An antibody Fv against ClpS, mutation by mutation

We begin with an antibody Fv that sits across helices of the bacterial ATP-dependent Clp protease adapter protein ClpS, with its light chain also reaching a neighboring loop. Every structure and outcome here is computed, so better and worse describe predictions rather than measurements.

The starting design is: VH: QVQLQQWGAGLLKPSETLSLTCAVYGGSLSGYWWSWIRQPPGKGLEWIGEINDSGDTFYNPSLKSRVTMSVDTSKNQFSLKVSSVTAADTAVYFCARPEVHLGIFDVWGKGTTVTVSS VL: QSVLTQPPSASGTPGQRVSISCSGSSSNIGRGFVWWYQQLPGTAPKLLIFNNNKRPSGVPDRFSGSKSGTSASLAISGLRSEDEADYYCAAWDTIGVPGVFGTGTKVTVL

The target is: MDPIRTRTAGFSAATIAPERTDAPEVEDRAGHDRGWNVVVWNDPVNLMSYVVLVFRRIFGYSEEKATRLMLEVHHEGRSIVSTAPREKAEIDCYTLHRYALWATIERA

Predicted structure:
Amino acid sequence: MDPIRTRTAGFSAATIAPERTDAPEVEDRAGHDRGWNVVVWNDPVNLMSYVVLVFRRIFGYSEEKATRLMLEVHHEGRSIVSTAPREKAEIDCYTLHRYALWATIERA
Amino acid sequence: QVQLQQWGAGLLKPSETLSLTCAVYGGSLSGYWWSWIRQPPGKGLEWIGEINDSGDTFYNPSLKSRVTMSVDTSKNQFSLKVSSVTAADTAVYFCARPEVHLGIFDVWGKGTTVTVSS
Amino acid sequence: QSVLTQPPSASGTPGQRVSISCSGSSSNIGRGFVWWYQQLPGTAPKLLIFNNNKRPSGVPDRFSGSKSGTSASLAISGLRSEDEADYYCAAWDTIGVPGVFGTGTKVTVL
Repeated sequence: MDPIRTRTAGFSAATIAPERTDAPEVEDRAGHDRGWNVVVWNDPVNLMSYVVLVFRRIFGYSEEKATRLMLEVHHEGRSIVSTAPREKAEIDCYTLHRYALWATIERA
Repeated sequence: QVQLQQWGAGLLKPSETLSLTCAVYGGSLSGYWWSWIRQPPGKGLEWIGEINDSGDTFYNPSLKSRVTMSVDTSKNQFSLKVSSVTAADTAVYFCARPEVHLGIFDVWGKGTTVTVSS
Repeated sequence: QSVLTQPPSASGTPGQRVSISCSGSSSNIGRGFVWWYQQLPGTAPKLLIFNNNKRPSGVPDRFSGSKSGTSASLAISGLRSEDEADYYCAAWDTIGVPGVFGTGTKVTVL
């Protein structure tokens, strides 16, 4: 519980997990900018229905996609819920923190 | 500027169904979630639920069994029904729009006072 | 179930500082952001503070918010008669409802 503080530097300990690299190979023609992954980490306190609501509210996803991403968080410990240019990824991550979800960004 | 106008019956007997409607002016239902929030006399605010333009809903678990929301995109309106009302449902009911990036409600209706006779 | 607890009232004289507490839990304030609403009599709530301590345009800087642990506080410095209103904190609650509000504090200017 306490290692999962809101989006603070304390998340660093909880975000030491191996870097996720499951994004498709990005063609490197434009100087290596493959975008940024927005990652939501599993928090056993959260209701699954709450996580689905948040994904639908923030990203406009279908119920099916939001549920699939939520189940991935639950079963795999994390999920890449969005990939975007850095500024948008930072905005999305901060928005997820406002909804009290554990989220980080990482290079795709 | 987006504005919300709301209406519905203000006096009910126990066991009746509360029915309220909120119309959106100066904007579209599309691309947003739309909420109902109530405030019992002298009490704090209680979120009831929300609906999007596709008719998807989320309800407060404490009220879910009695609450139905609907949307009418042709009229740019959304509605609330609360079945089997009791005196505990007496409140001012507001429609509101969540601003999803800030997690706030940035547009509010003026409120509708609903009284359930004892 | 999920509720944010505030004192029912607070008071001060013009020019004084008044603070309003908001007590929550690890599933809401403890992991998320807090916002505050001001509600003048007979009106809908109006956003006063968002993201713990940020003011929307048009809100005077004598209103300030803070958060520590599972609690938050709204402070009104330089109290004025127009500040007489009800004040509500709000947060997201990951084990309850997507929006939980405080019980409300009536501020009286003496």

Binder residues carry H: for the heavy chain or L: for the light, and target residues have no prefix. Numbering is sequential along each chain, with no antibody scheme.

On the heavy side, H:Trp33 lies against Arg56 and Arg57, which form salt bridges with H:Asp56 and H:Glu50, respectively. CDR-H3 makes backbone hydrogen bonds to Arg98 and Tyr99. On the light side, L:Phe33 and L:Asn51 meet Tyr94 and Arg98, while L:Arg31 and L:Thr94 hold the loop from Asp43 to Leu47. This is our first working design, and we replace it whenever a variant does better.

We first pair H:W33Y with L:G32Q. Should these mutations be adopted, the target is expected to be held more weakly. H:Trp33 in CDR-H1 offers a broad ring to Arg56 and Arg57, and L:Gly32 in CDR-L1 just grazes His97 and Ala100. A smaller ring or a crowded glycine site could be responsible, but the variant cannot be placed reliably on the target.

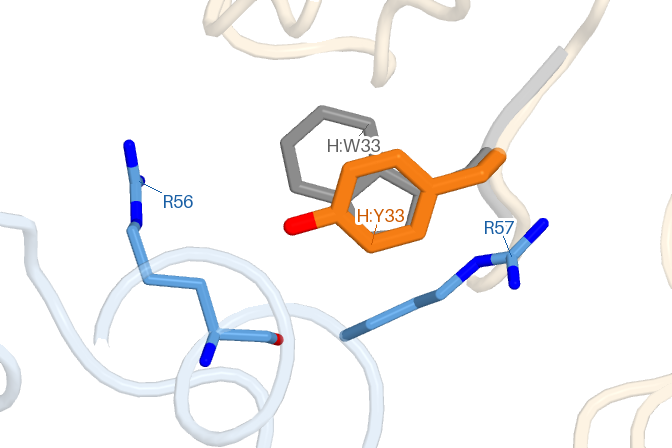
H:W33Y laid onto the earlier pose, with the old side chain gray, the new one orange, and target residues Arg56 and Arg57 blue. These views use one predicted model apiece and draw its polar contacts as dashes; the discussion ignores those that don't recur across predictions.

The L:N51R variant is predicted to be a much weaker binder than the working design. This CDR-L2 asparagine hydrogen bonds to Tyr94 and Arg98. We have no trustworthy structure for its replacement, but a long, positive side chain facing Arg98 would plausibly bring both repulsion and crowding.

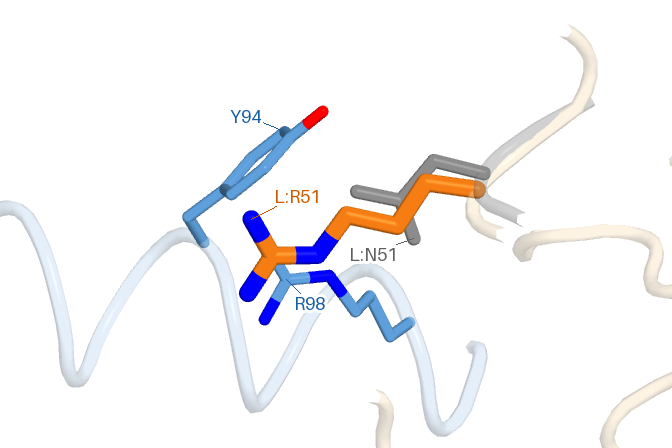
L:N51R laid onto the earlier pose, beside Tyr94 and Arg98.

Following L:G32D and L:F33I, the modelled complex shows impaired binding. These CDR-L1 mutations add a charge where glycine had no side chain and remove the ring resting on Tyr94, His97 and Arg98. The new arrangement is uncertain, so we cannot divide the blame.

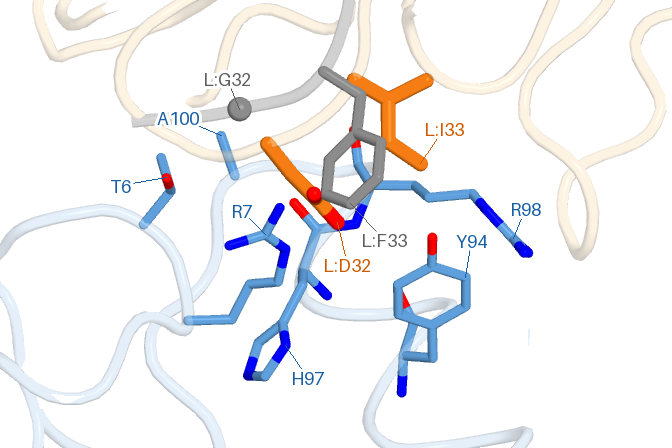
L:G32D and L:F33I laid onto the earlier pose, near Tyr94, His97, Arg98 and Ala100.

For L:F33I with L:N51D, the prediction against ClpS is strongly favorable. Isoleucine still touches Tyr94 and Arg98, though no longer His97. Aspartate trades the asparagine's hydrogen bonds for a salt bridge with Arg98. Matching that charge without adding bulk is an attractive explanation, although this variant does not isolate it. Both mutations enter the working design.

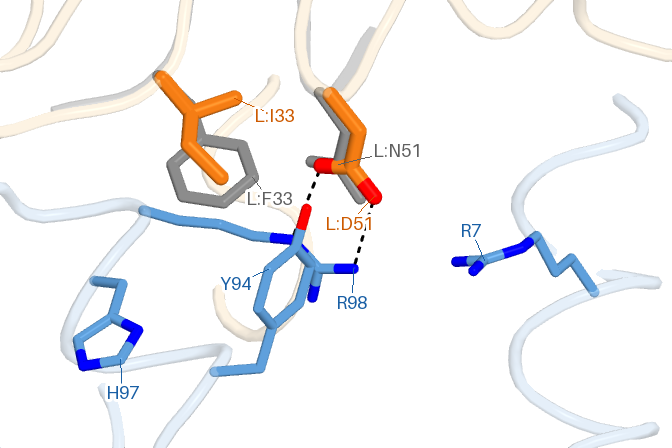
L:F33I and L:N51D near Tyr94, His97 and Arg98, with the old binder laid onto the new pose.

With H:E50N and L:D51R, affinity is estimated to be far lower than that of the working design. Each removes an acid from a salt bridge, H:Glu50 with Arg57 and L:Asp51 with Arg98. No dependable pose emerges. Arginine at L:51 has already fared badly alone, so we cannot tell what losing H:Glu50 adds.

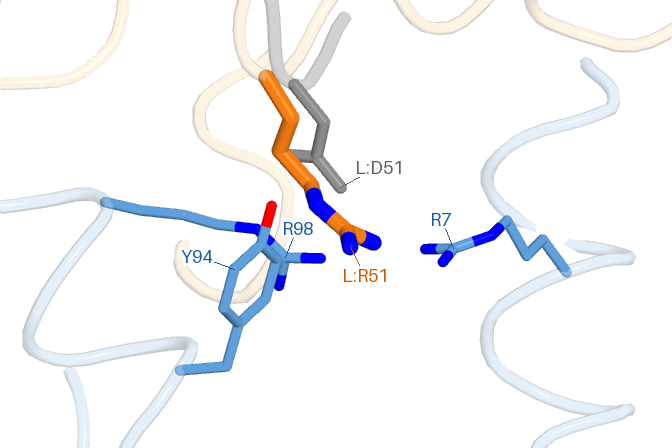
L:D51R laid onto the earlier pose, near Arg7, Tyr94 and Arg98.

Should L:I95G be adopted, the target is predicted to be held about equally tightly. This CDR-L3 isoleucine rests on Val45, whereas glycine only brushes Val45 and Leu47. That hydrophobic contact apparently contributes little, and the working design stays as it is.

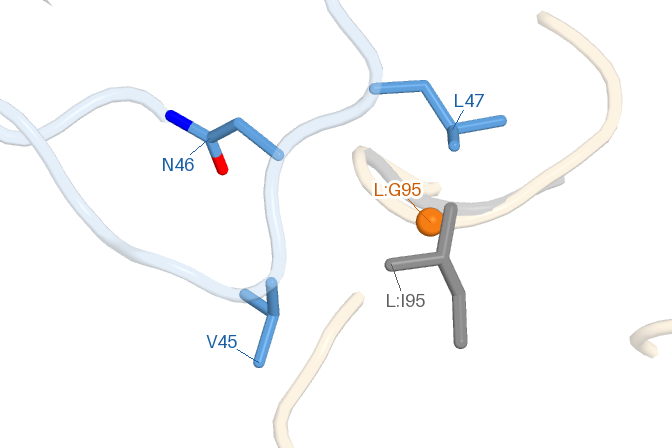
L:I95G beside Val45, Asn46 and Leu47.

The variant carrying H:D106W and L:P56I is computed to be a weaker binder. Neither original residue has a lasting contact with ClpS. The new tryptophan in CDR-H3 leans on Ile4, and the new isoleucine in CDR-L2 just reaches it. These added contacts do not explain the loss.

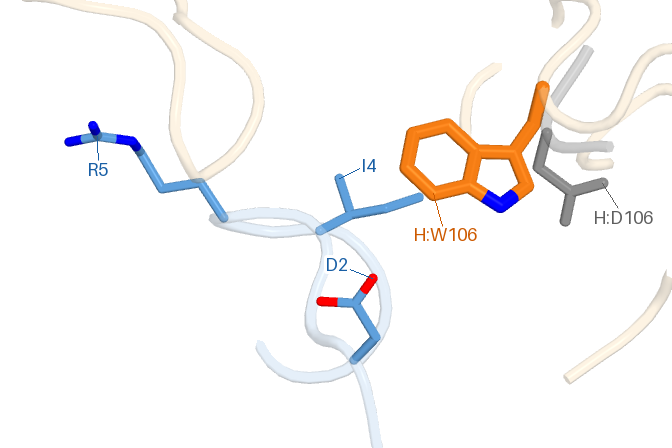
H:D106W near Asp2, Ile4 and Arg5.

Following H:V100D, the complex shows severely impaired binding in the prediction. This CDR-H3 valine lies against Arg57 and hydrogen bonds through its backbone to Tyr99, while aspartate keeps no stable contact. The binder shifts, and although H:Glu99 gains a salt bridge with Arg98, H:Pro98 leaves Arg57 and L:Trp92 leaves Tyr50. A nearby arginine does not always call for an acid: this site seems to want nonpolar packing.

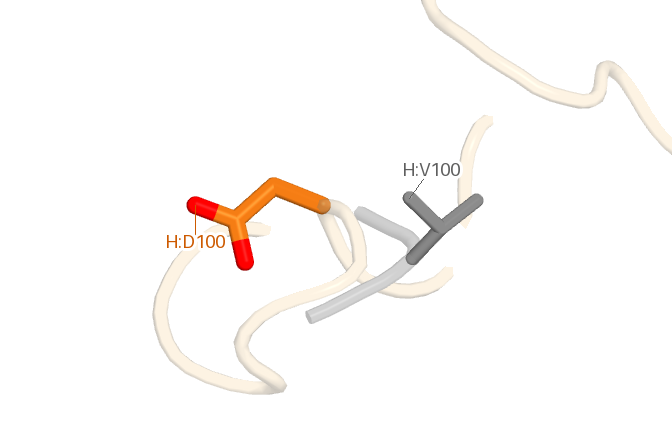
H:V100D, with the old binder laid onto the new pose.

For L:W92F with L:I95G, the computed effect is favorable. In CDR-L3, tryptophan spans Tyr50, Leu53, Arg57 and Tyr99, while phenylalanine keeps only Tyr99. The glycine again loosens its hold on Val45, and framework residue H:Trp47 now meets Leu53. Since L:I95G alone changed little, the smaller ring probably drives the gain, perhaps by letting its neighbors settle. We carry both forward.

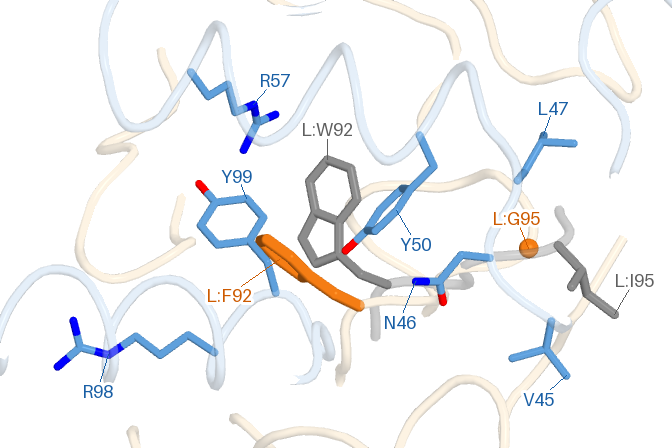
L:W92F and L:I95G with Val45, Leu47, Tyr50, Arg57 and Tyr99.

With H:W33F and H:L102V, estimated affinity falls far below that of the working design. Phenylalanine still meets Arg56 and Arg57, and valine skims Arg98 just as leucine does. Elsewhere, H:Trp47 loses Leu53 and H:Phe58 loses Val52. Looser packing along that helix may contribute, but the contacts hardly account for so large a drop.

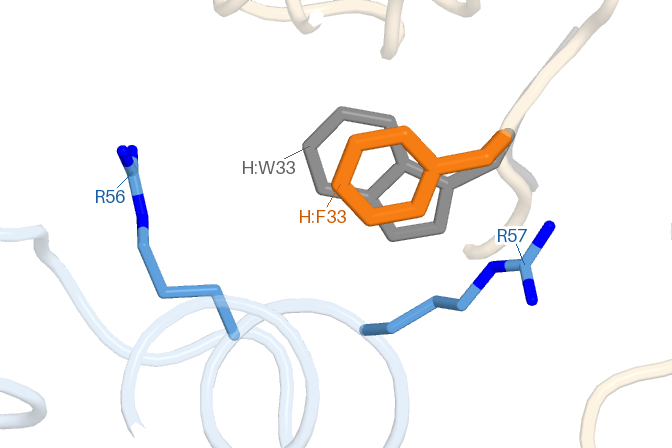
H:W33F beside Arg56 and Arg57, with the old binder laid onto the new pose.

Should L:I33F be adopted, we expect the target to be held more tightly. In the current design, isoleucine reaches only Arg98. The restored ring covers Tyr94 too, and both L:Asp51 and L:Lys54 gain hydrogen bonds to that tyrosine. We keep the phenylalanine, and can now infer that L:N51D supplied the benefit when it arrived with L:F33I.

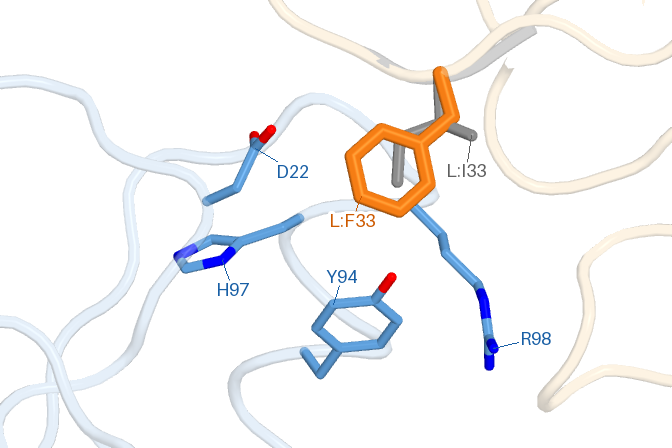
L:I33F near Tyr94, His97 and Arg98.

The variant combining H:V100A and L:P98Y is modelled as a weaker binder than the working design. Alanine keeps the backbone bond to Tyr99 but no longer reaches Arg57. Tyrosine retains the CDR-L3 proline's contacts with Leu53 and Arg57 and adds a hydrogen bond to the latter. Meanwhile H:Trp47 loses Leu53 and L:Phe92 loses a contact with Arg98, so lost packing may outweigh the new bond.

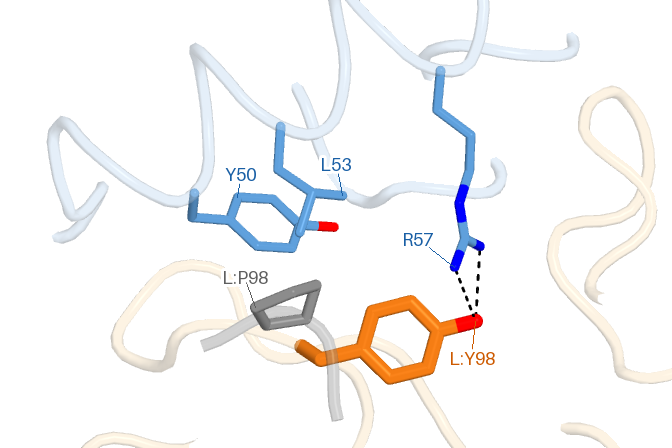
L:P98Y beside Tyr50, Leu53 and Arg57.

Following H:F58L and L:G32R, predicted binding is impaired. In CDR-H2, leucine keeps Leu53 and Arg56 but exchanges Val52 for Arg57. The arginine lies along His97, which glycine hardly reached, and bonds to its backbone. The binder moves, and Arg56 loses both its contact with H:Trp33 and its salt bridge with H:Asp56. That may be the cost, though either mutation could cause it.

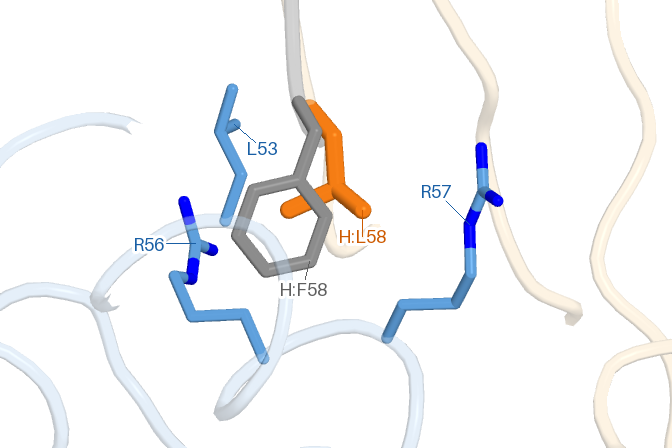
H:F58L near Leu53, Arg56 and Arg57, with the old binder laid onto the new pose.

For H:G103P, the prediction is strongly unfavorable. This CDR-H3 glycine only grazes Tyr99, whereas proline presses on Arg98 and Tyr99, and its loop neighbors gain contacts too. But the light chain gives ground: L:Lys54 loses Tyr94, L:Phe92 loses Arg98, and L:Pro98 loses Arg57. Glycine may provide the room or backbone freedom that lets both chains fit together on the target.

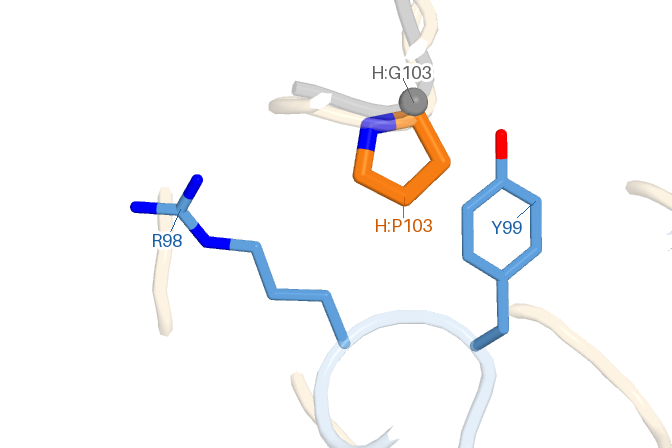
H:G103P beside Arg98 and Tyr99.

With L:F92A and L:G96L, affinity is estimated to be close to that of the working design. Alanine keeps Tyr99 but gives up Arg98, and leucine, like glycine, only skims Leu47 and Tyr50. L:Pro98 picks up Tyr50. A ring at L:92 therefore seems dispensable, at least in this pairing, but we adopt neither mutation.

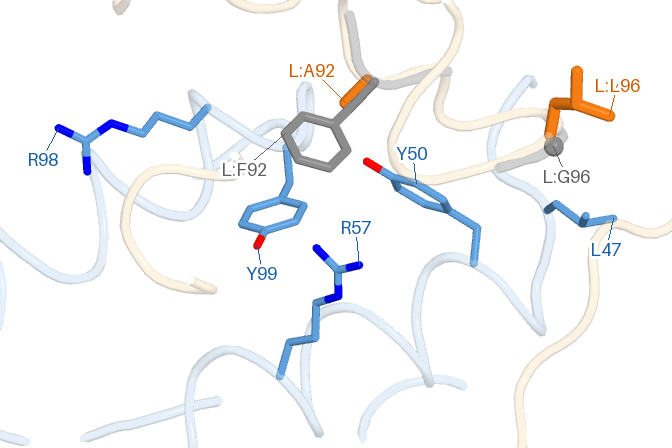
L:F92A and L:G96L with Leu47, Tyr50, Arg98 and Tyr99.

Should L:R31F be adopted, the target is predicted to be held far more weakly. This CDR-L1 arginine forms a salt bridge with Asp43 and touches Ala100. Phenylalanine nestles among Tyr50, Tyr99 and Ala100 but cannot pair with the acid. The pose changes, and the heavy chain loses packing on Leu53 and Arg56, which suggests that the salt bridge helps orient the whole Fv.

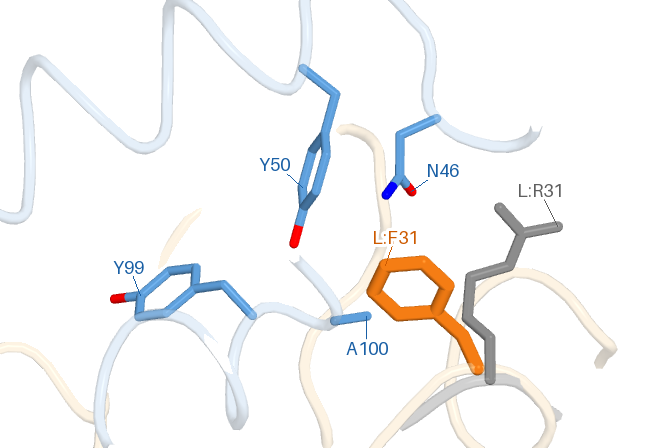
L:R31F near Tyr50, Tyr99 and Ala100, with the old binder laid onto the new pose.

The L:D51S variant is expected to be a weaker binder than the working design. Serine offers Arg98 a hydrogen bond in place of the salt bridge, and Tyr94 loses its bonds to both this position and L:Lys54. Being small and polar appears insufficient here, and the negative charge probably matters.

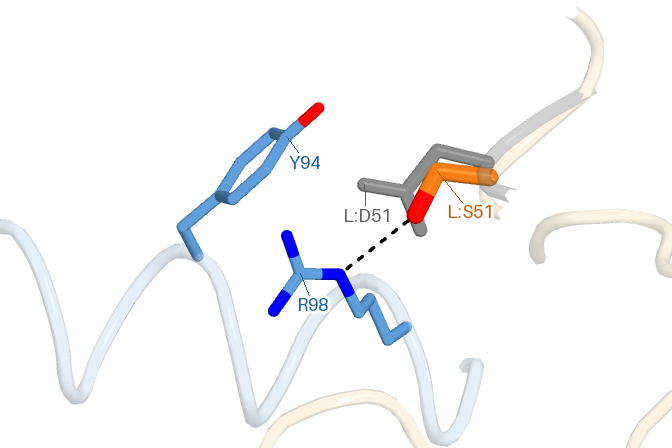
L:D51S beside Tyr94 and Arg98.

Following H:H101Y and L:T94S, the modelled complex shows essentially unchanged binding. In CDR-H3, tyrosine preserves the backbone bond to Arg98 and adds contacts with Ile91 and Thr95. In CDR-L3, serine loses packing against Asn46 but retains the hydrogen bonds to Asn46 and the Leu47 backbone. The conserved bonds may explain the tolerance. Neither mutation is carried forward.

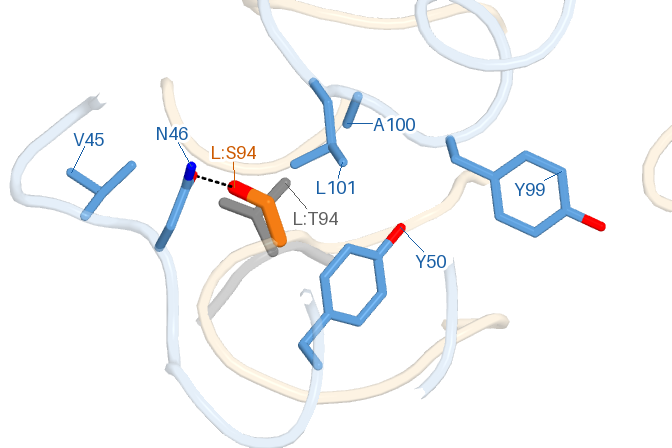
L:T94S near Asn46, Tyr50 and Ala100.

The best design overall thus carries L:N51D, L:W92F and L:I95G, with L:Phe33 restored and the heavy chain unchanged. Its interface is modelled with confidence, and it is predicted to bind far better than the start.

Its sequence is: VH: QVQLQQWGAGLLKPSETLSLTCAVYGGSLSGYWWSWIRQPPGKGLEWIGEINDSGDTFYNPSLKSRVTMSVDTSKNQFSLKVSSVTAADTAVYFCARPEVHLGIFDVWGKGTTVTVSS VL: QSVLTQPPSASGTPGQRVSISCSGSSSNIGRGFVWWYQQLPGTAPKLLIFDNNKRPSGVPDRFSGSKSGTSASLAISGLRSEDEADYYCAAFDTGGVPGVFGTGTKVTVL

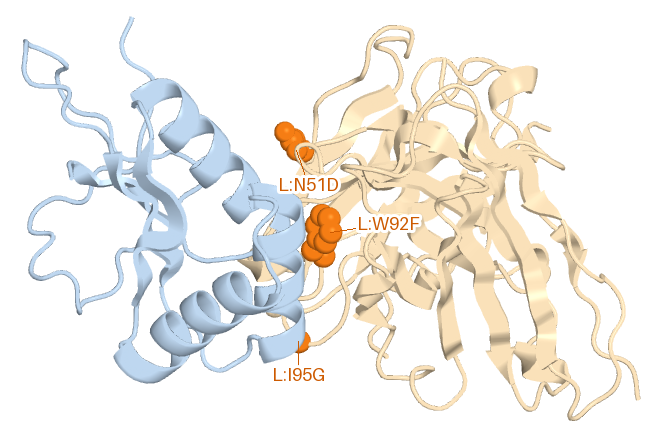
The final complex, with the target pale blue, the binder pale orange, and side chains that differ from the start as orange spheres.

So what does ClpS want from a binder? The predictions favor matched charges, most clearly aspartate at L:51 facing Arg98 and arginine at L:31 facing Asp43. H:Glu50 and H:Asp56 complete that pattern at Arg57 and Arg56, though neither is tested alone. Around these charges, the favored packing comes from phenylalanine at L:33 against Tyr94 and Arg98, and from nonpolar valine at H:100 against Arg57. H:Trp33 and H:Phe58 also look worth keeping, on the evidence of paired mutations.

At L:92, the predictions lean toward something smaller than tryptophan. At L:94, a small hydroxyl side chain maintains the hydrogen bonds to the target's loop, while L:95 can do without a side chain. They argue against arginine at L:51, aspartate at H:100, phenylalanine at L:31 and proline in place of H:Gly103, and more tentatively against enlarging L:Gly32. Throughout, they favor preserving the fit of both chains over simply adding contacts.